# Design review: a nanobody against a cupin barrel protein

The starting design is a 119-residue nanobody that sits across strands of its target, a Cupin 2 conserved barrel domain-containing protein from Gammaproteobacteria, using all three CDRs and part of its framework.

Starting design: QVQLQESGGGLVQAGGSLRLSCAASGSTSGIITMGWYRQAPGKLRELVAAINQFGDTHYADSVKGRFTISRDNAKNTVYLQMNSLKAEDTAVYYCNALAQLARSLDNYWGQGTQVTVSS

Target: MTRQNRTINLCVTLLFCAPYSLAASSGQREVVLNNADVEVVRLTYPAGTESGMHTHTYDNRVVYFIKGGTLILIPEDSRKPSTKLLATDGQTLFLPATTHNVRNIGKMEVVILETELK

Co-folded model of the target and the binder:
Amino acid sequence: MTRQNRTINLCVTLLFCAPYSLAASSGQREVVLNNADVEVVRLTYPAGTESGMHTHTYDNRVVYFIKGGTLILIPEDSRKPSTKLLATDGQTLFLPATTHNVRNIGKMEVVILETELK
Amino acid sequence: QVQLQESGGGLVQAGGSLRLSCAASGSTSGIITMGWYRQAPGKLRELVAAINQFGDTHYADSVKGRFTISRDNAKNTVYLQMNSLKAEDTAVYYCNALAQLARSLDNYWGQGTQVTVSS
């Protein structure tokens, strides 16, 4: 399912977009630091929740798993295959900009610290 | 760059077993998750099973209890043991590796191996 009207700036508004009546439960997003150089966000995904289709506004980010788990990365183009990420606690990734939906398909809560590099 | 070489596909009767292998080479230290996807004619490629370097696993509901994914870290190889095969398991099976190399997190795919289950 592709969302056409994604918000490029200030990801907070994406969390309040009116969902379709059939939308899956959303995770939680909390901005914990924002300055001229970085935006640091804590993402909390209870089991079975998802981010929703969204675009990262900055070219690069660092992702740190406070609590790891099993995520499926769902690309915007539904004809492309989804990708399974089995992350451990402490896993750290350097990621380029992308548009995707991230779903927790595991049984345990996933908690991520995401640092956008401005 | 990660290269993936699959083997072990073939023709088998329903109820039979097959074991797929996928050897990874190249920049393998950046691999986070390996797994198997499958694609039947006219359908989208779908996840079958995945495993990380610490042995954590995930399975699609349609294969739980019949398929087992495992790995040999010394050989950078993952295996898919497929038991109690059904006609609906017929597909091209693709090995996948999710790897972080330098500045990107990318998927790498094998060429696919055909599994055909005759009824």

Numbering is sequential along each chain, and residues belong to the binder unless marked as the target's. T33 and N52 hydrogen-bond to the backbone of target L86, with A50 and H58 against the same residue. I32, L98 and L105 share a patch formed by target L85, L93 and L95. Y37 and Q100 hydrogen-bond to the backbone of target K84 and F94, respectively.

All structures and binding effects here are computed, with nothing measured at the bench. Each mutant is made from the reference, the best design so far, and compared with it.

## 1. L105R

L105R is predicted to weaken binding sharply. The CDR3 leucine rests on target L95, whereas the mutant has no reliable pose. A long, charged side chain probably suits this nonpolar contact poorly.

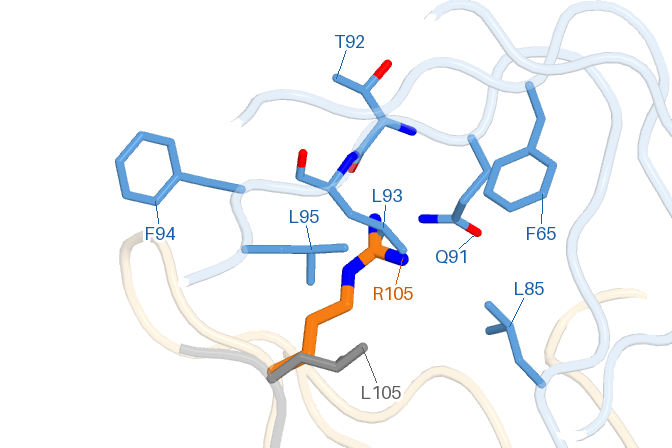
L105R laid onto the reference pose near target L93, F94 and L95, with the old side chain gray, the new one orange and target residues blue. Only one of the repeated predictions is pictured each time, with dashes for its possible hydrogen bonds; the discussion ignores those that don't recur across predictions.

## 2. T33V

T33V is expected to leave affinity about the same and is not kept. In CDR1, valine preserves the packing against target L86 but loses the hydrogen bond to its backbone. Shape may matter more here than the hydroxyl.

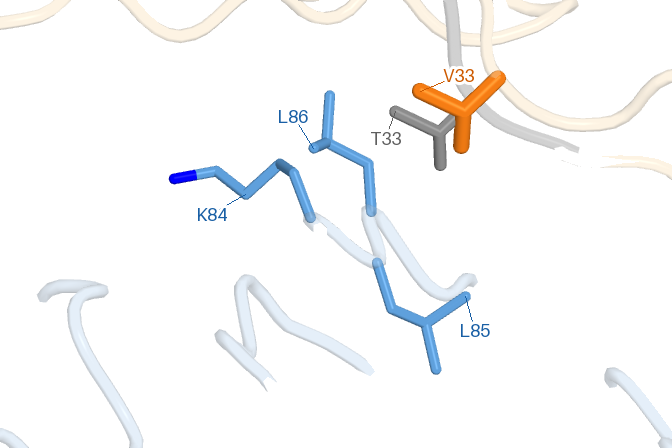
T33V beside target K84, L85 and L86.

## 3. R103K

R103K is predicted to strengthen binding and becomes the reference. Both arginine and lysine at this CDR3 position carry a positive charge and lie against target F94, so the contacts do not explain the gain.

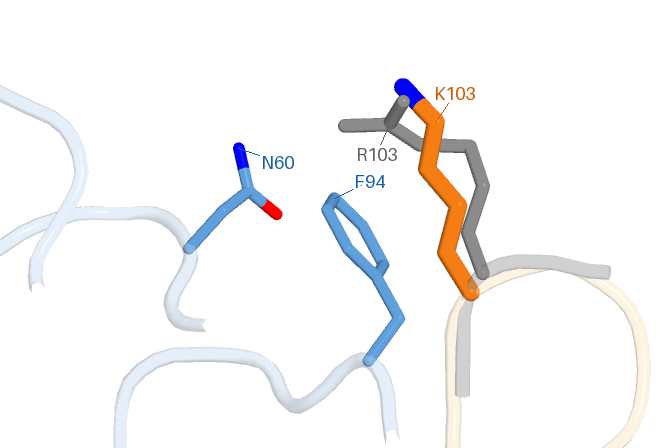
R103K with target N60 and F94.

## 4. I32W

The I32W mutant is expected to be a much weaker binder. In the reference, this CDR1 isoleucine touches target L85; with tryptophan, the binder cannot be placed confidently. The indole ring may be too bulky for the space.

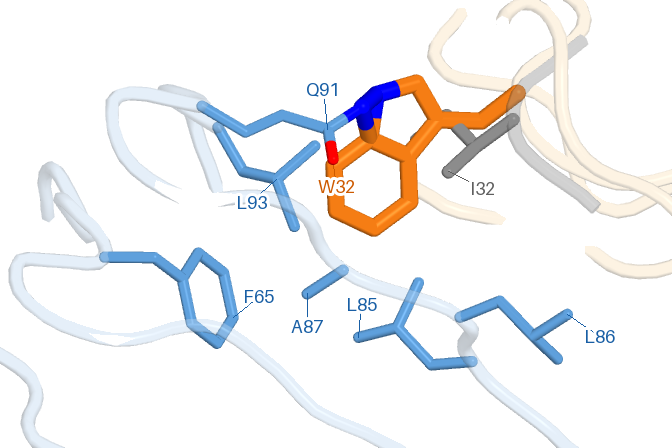
I32W near target L85, Q91 and L93.

## 5. L105Y

L105Y is expected to reduce affinity greatly. Leucine's contact with target L95 gives way to an uncertain pose. Tyrosine is uncharged, so its larger, rigid ring or its hydroxyl is the likely difficulty.

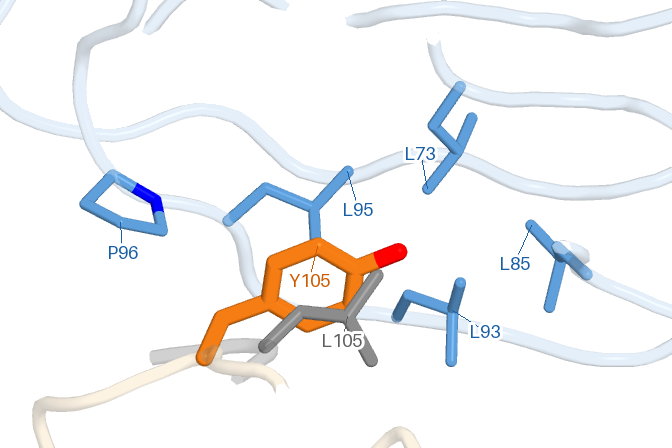
L105Y among target L93, L95 and P96.

## 6. L98Q

Swapping in glutamine, L98Q, is predicted to weaken binding severely. This CDR3 leucine nestles against target L73 and L85, and no dependable pose emerges for the mutant. Burying a polar amide between leucines is probably costly.

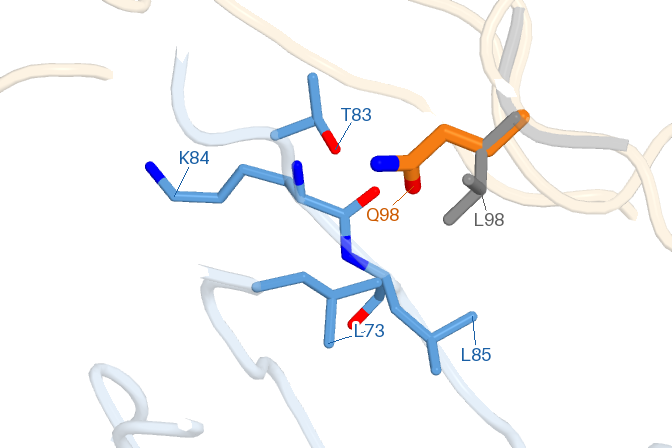
L98Q laid onto the reference pose, with target L73, T83 and L85.

## 7. L105E

With L105E, the nanobody is expected to be a far weaker binder. Leucine covers target L95, while glutamate leaves the pose unresolved. Together with arginine and tyrosine, this suggests a need for an aliphatic side chain.

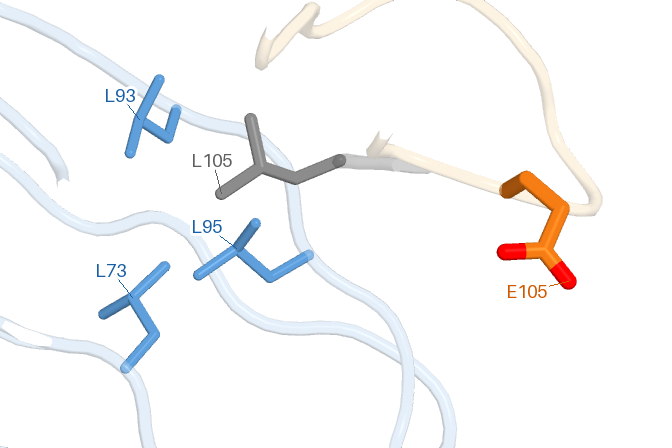
L105E laid onto the reference pose, with target L73, L93 and L95.

## 8. F54K

F54K is expected to enhance affinity and joins R103K in the reference. Lysine retains this CDR2 position's contact with target T88, and may suit that polar loop residue better than phenylalanine does.

Elsewhere, K103 gains a hydrogen bond to target N60, and L98 meets target T83. Y37 loses its packing with target T83 and its bond to the target K84 backbone, and R45 leaves target P81. These shifts could also contribute.

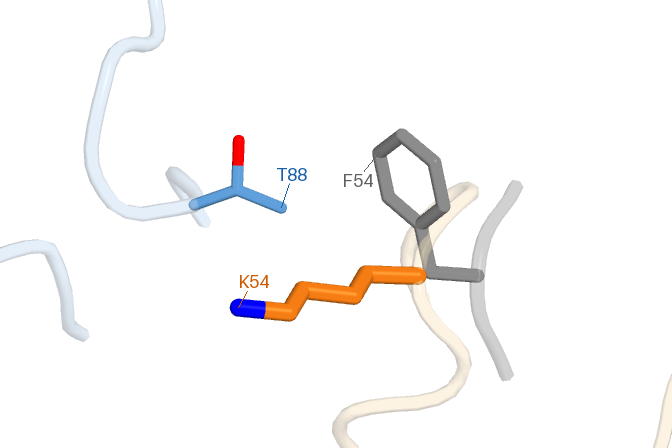
F54K next to target T88.

## 9. L98R

L98R is predicted to weaken binding drastically. Leucine lies against target T83 and L85, but arginine yields no trustworthy pose. As with glutamine, a polar group seems ill suited to this largely nonpolar spot.

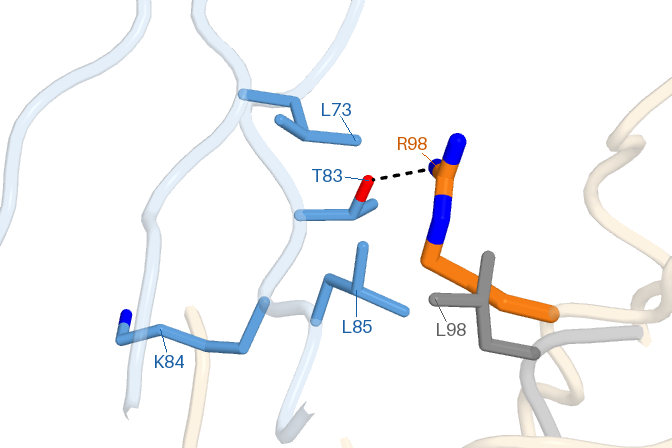
L98R near target L73, T83 and L85.

## 10. A50S

A50S is expected to reduce affinity. The CDR2 alanine sits against target L86, which serine only grazes. The hydroxyl probably makes a poorer partner for leucine than the plain methyl group.

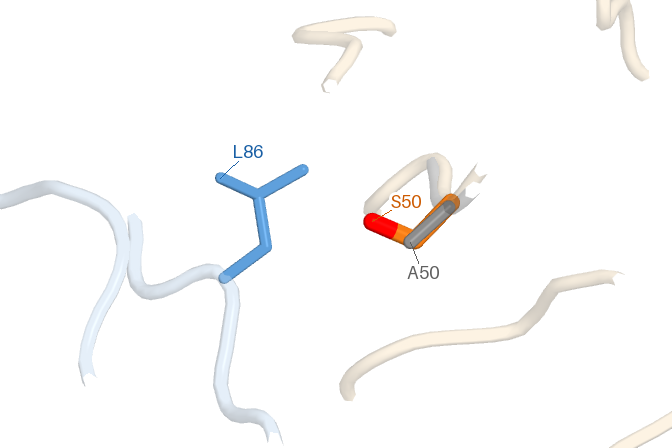
A50S beside target L86.

## 11. N52S

The N52S mutant is expected to be a weaker binder. Serine still touches target L86 from CDR2, but asparagine's hydrogen bond to that residue's backbone is gone. The shorter side chain likely cannot reach.

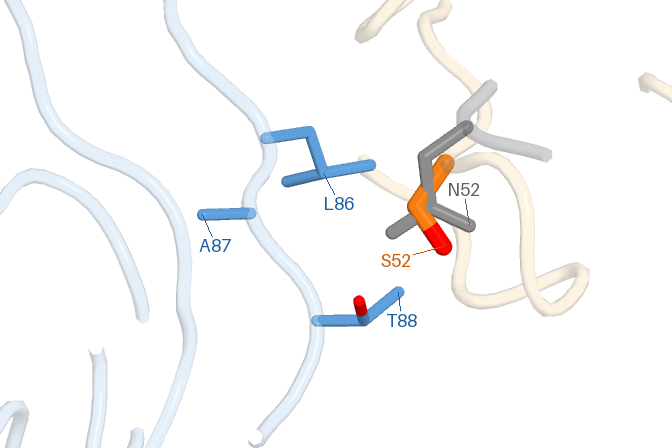
N52S with target L86, A87 and T88.

## 12. T33L

T33L is predicted to weaken binding. Like valine, leucine keeps contact with target L86 without the backbone hydrogen bond. It also costs I32 its contacts with target L85 and Q91, and H58 its contact with target T70. Since valine is tolerated, leucine's size or branching is the likelier cause.

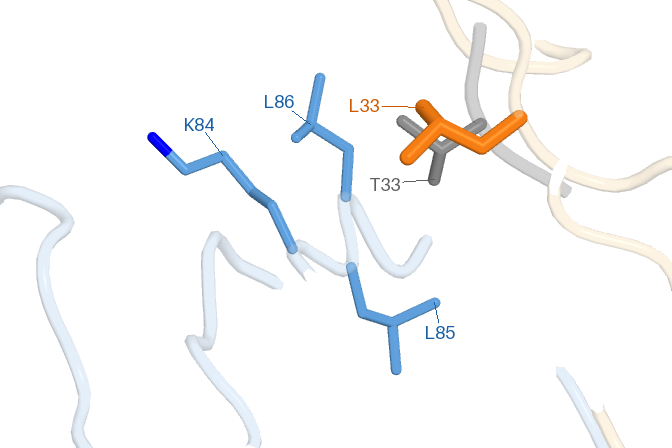
T33L alongside target K84, L85 and L86.

## 13. I32E

I32E is expected to reduce affinity steeply. Isoleucine touches target L85, Q91 and L93; glutamate keeps the last, hydrogen-bonds to target Q91 and loses target L85. Y37 and H58 pick up contacts with target K84, while K103 loses its bond to target N60. The new contacts apparently cannot repay the cost of a charge beside leucines.

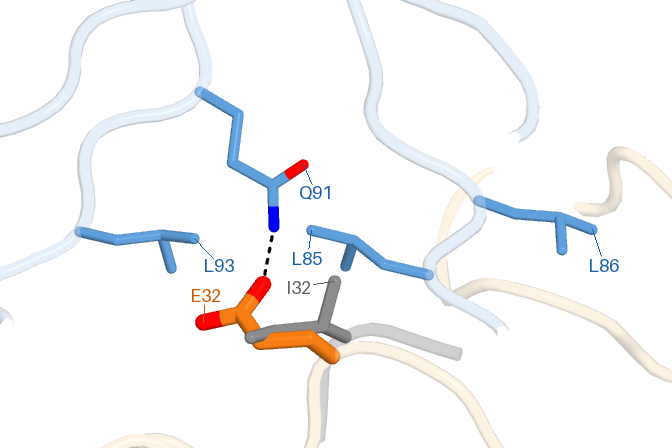
I32E among target L85, Q91 and L93.

## 14. A50L

A50L is predicted to strengthen binding greatly and is carried into the reference. Both side chains meet target L86, but leucine probably covers it more fully, consistent with serine's opposite effect.

Around it, H58 leaves target L86 and hydrogen-bonds to target T70, N52 reaches target T88, and Y37 settles against target K84. I32 loses contact with target L85, and Q100 with target L93.

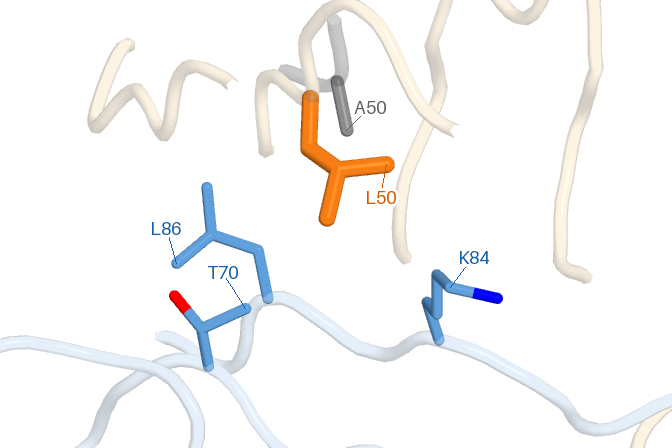
A50L with target T70, K84 and L86.

## 15. T57F

T57F is predicted to make little difference to binding, so the reference stands. Either side chain at this CDR2 position merely brushes target L86, suggesting the ring finds little to cover. I32 regains target L85, while H58 loses its bond to target T70.

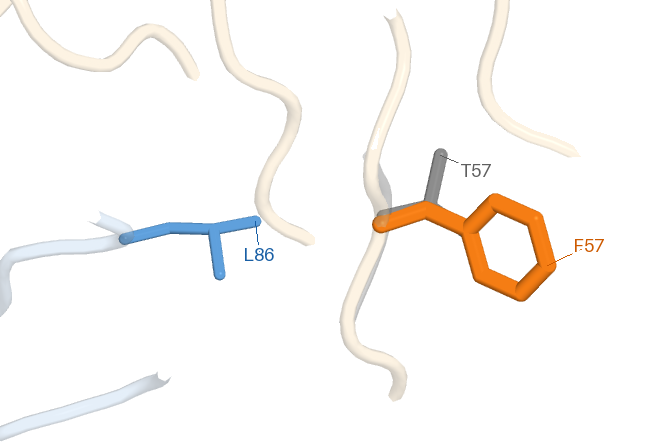
T57F near target L86.

## 16. D56I

D56I is expected to give a weaker binder. The CDR2 aspartate skims target L86 and T88, isoleucine skims only the former, and I32 regains target L85. These marginal changes do not explain the loss.

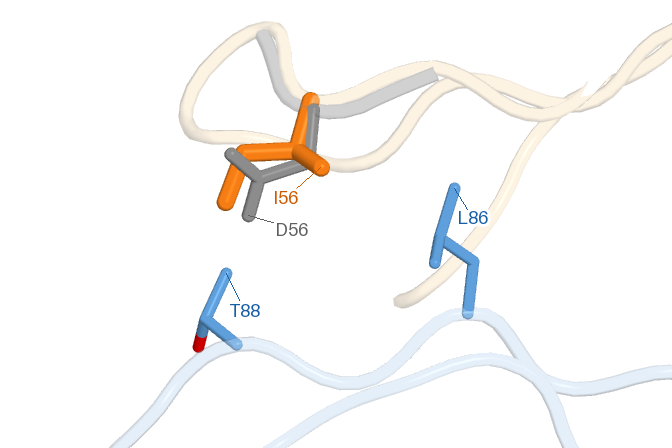
D56I beside target L86 and T88.

## 17. K103A

Affinity is expected to hold roughly steady with K103A, and lysine stays. Alanine keeps contact with target F94 but gives up the hydrogen bond to target N60 and the packing with target P96. Those interactions seem to add little overall.

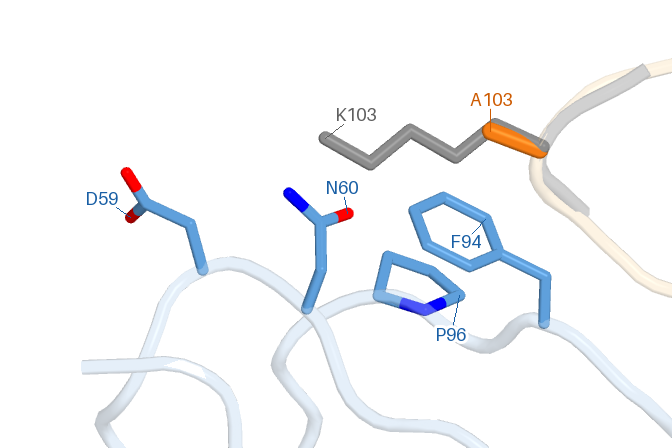
K103A with target N60, F94 and P96.

## 18. I32P

I32P is predicted to leave binding essentially unchanged and is not adopted. Proline retains target Q91 but loses target L93; Y37 also leaves target K84, and H58 loses its bond to target T70. Unlike tryptophan or glutamate, a compact nonpolar residue appears sufficient, at least in this reference.

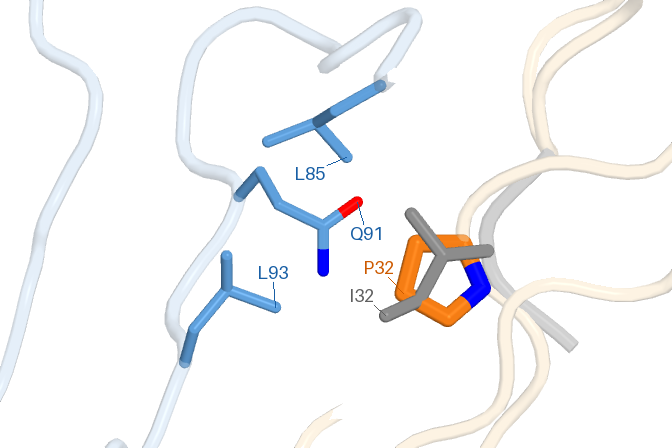
I32P near target L85, Q91 and L93.

## The final design and what the target wants

The best design combines R103K, F54K and A50L. Its interface is confidently modelled, and it is expected to be a much stronger binder than the start.

Final design: QVQLQESGGGLVQAGGSLRLSCAASGSTSGIITMGWYRQAPGKLRELVALINQKGDTHYADSVKGRFTISRDNAKNTVYLQMNSLKAEDTAVYYCNALAQLAKSLDNYWGQGTQVTVSS

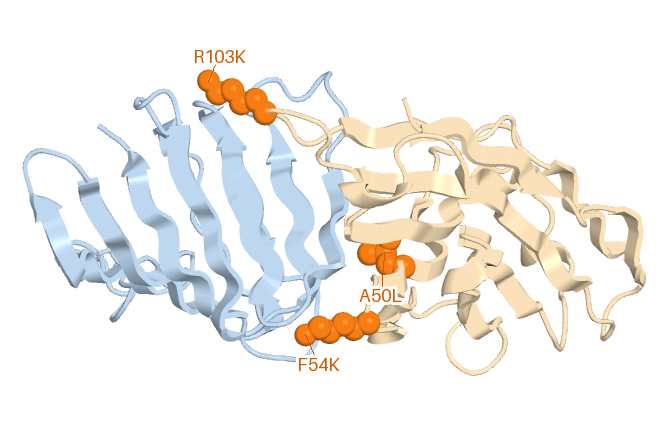
The final complex, with the target pale blue, the binder pale orange and the side chains changed by A50L, F54K and R103K as orange spheres.

The predictions favor well-fitted aliphatic side chains over the target's leucines: L50 on target L86, L98 on target L85, and L105 on target L93 and L95. Beside them, position 32 appears to need something compact and nonpolar. Along the backbone of target L86, they favor asparagine at 52 and a small branched residue, threonine or valine, at 33.

Lysine is preferred to phenylalanine at 54 and to arginine at 103, where alanine does about as well. Aspartate is preferred to isoleucine at 56, and a ring at 57 adds no clear benefit.

Above all, the predictions argue against charged or polar groups at 98 and 105, glutamate at 32, and large aromatic rings at 32 or 105. Serine at 50 or 52 and leucine at 33 carry smaller predicted costs.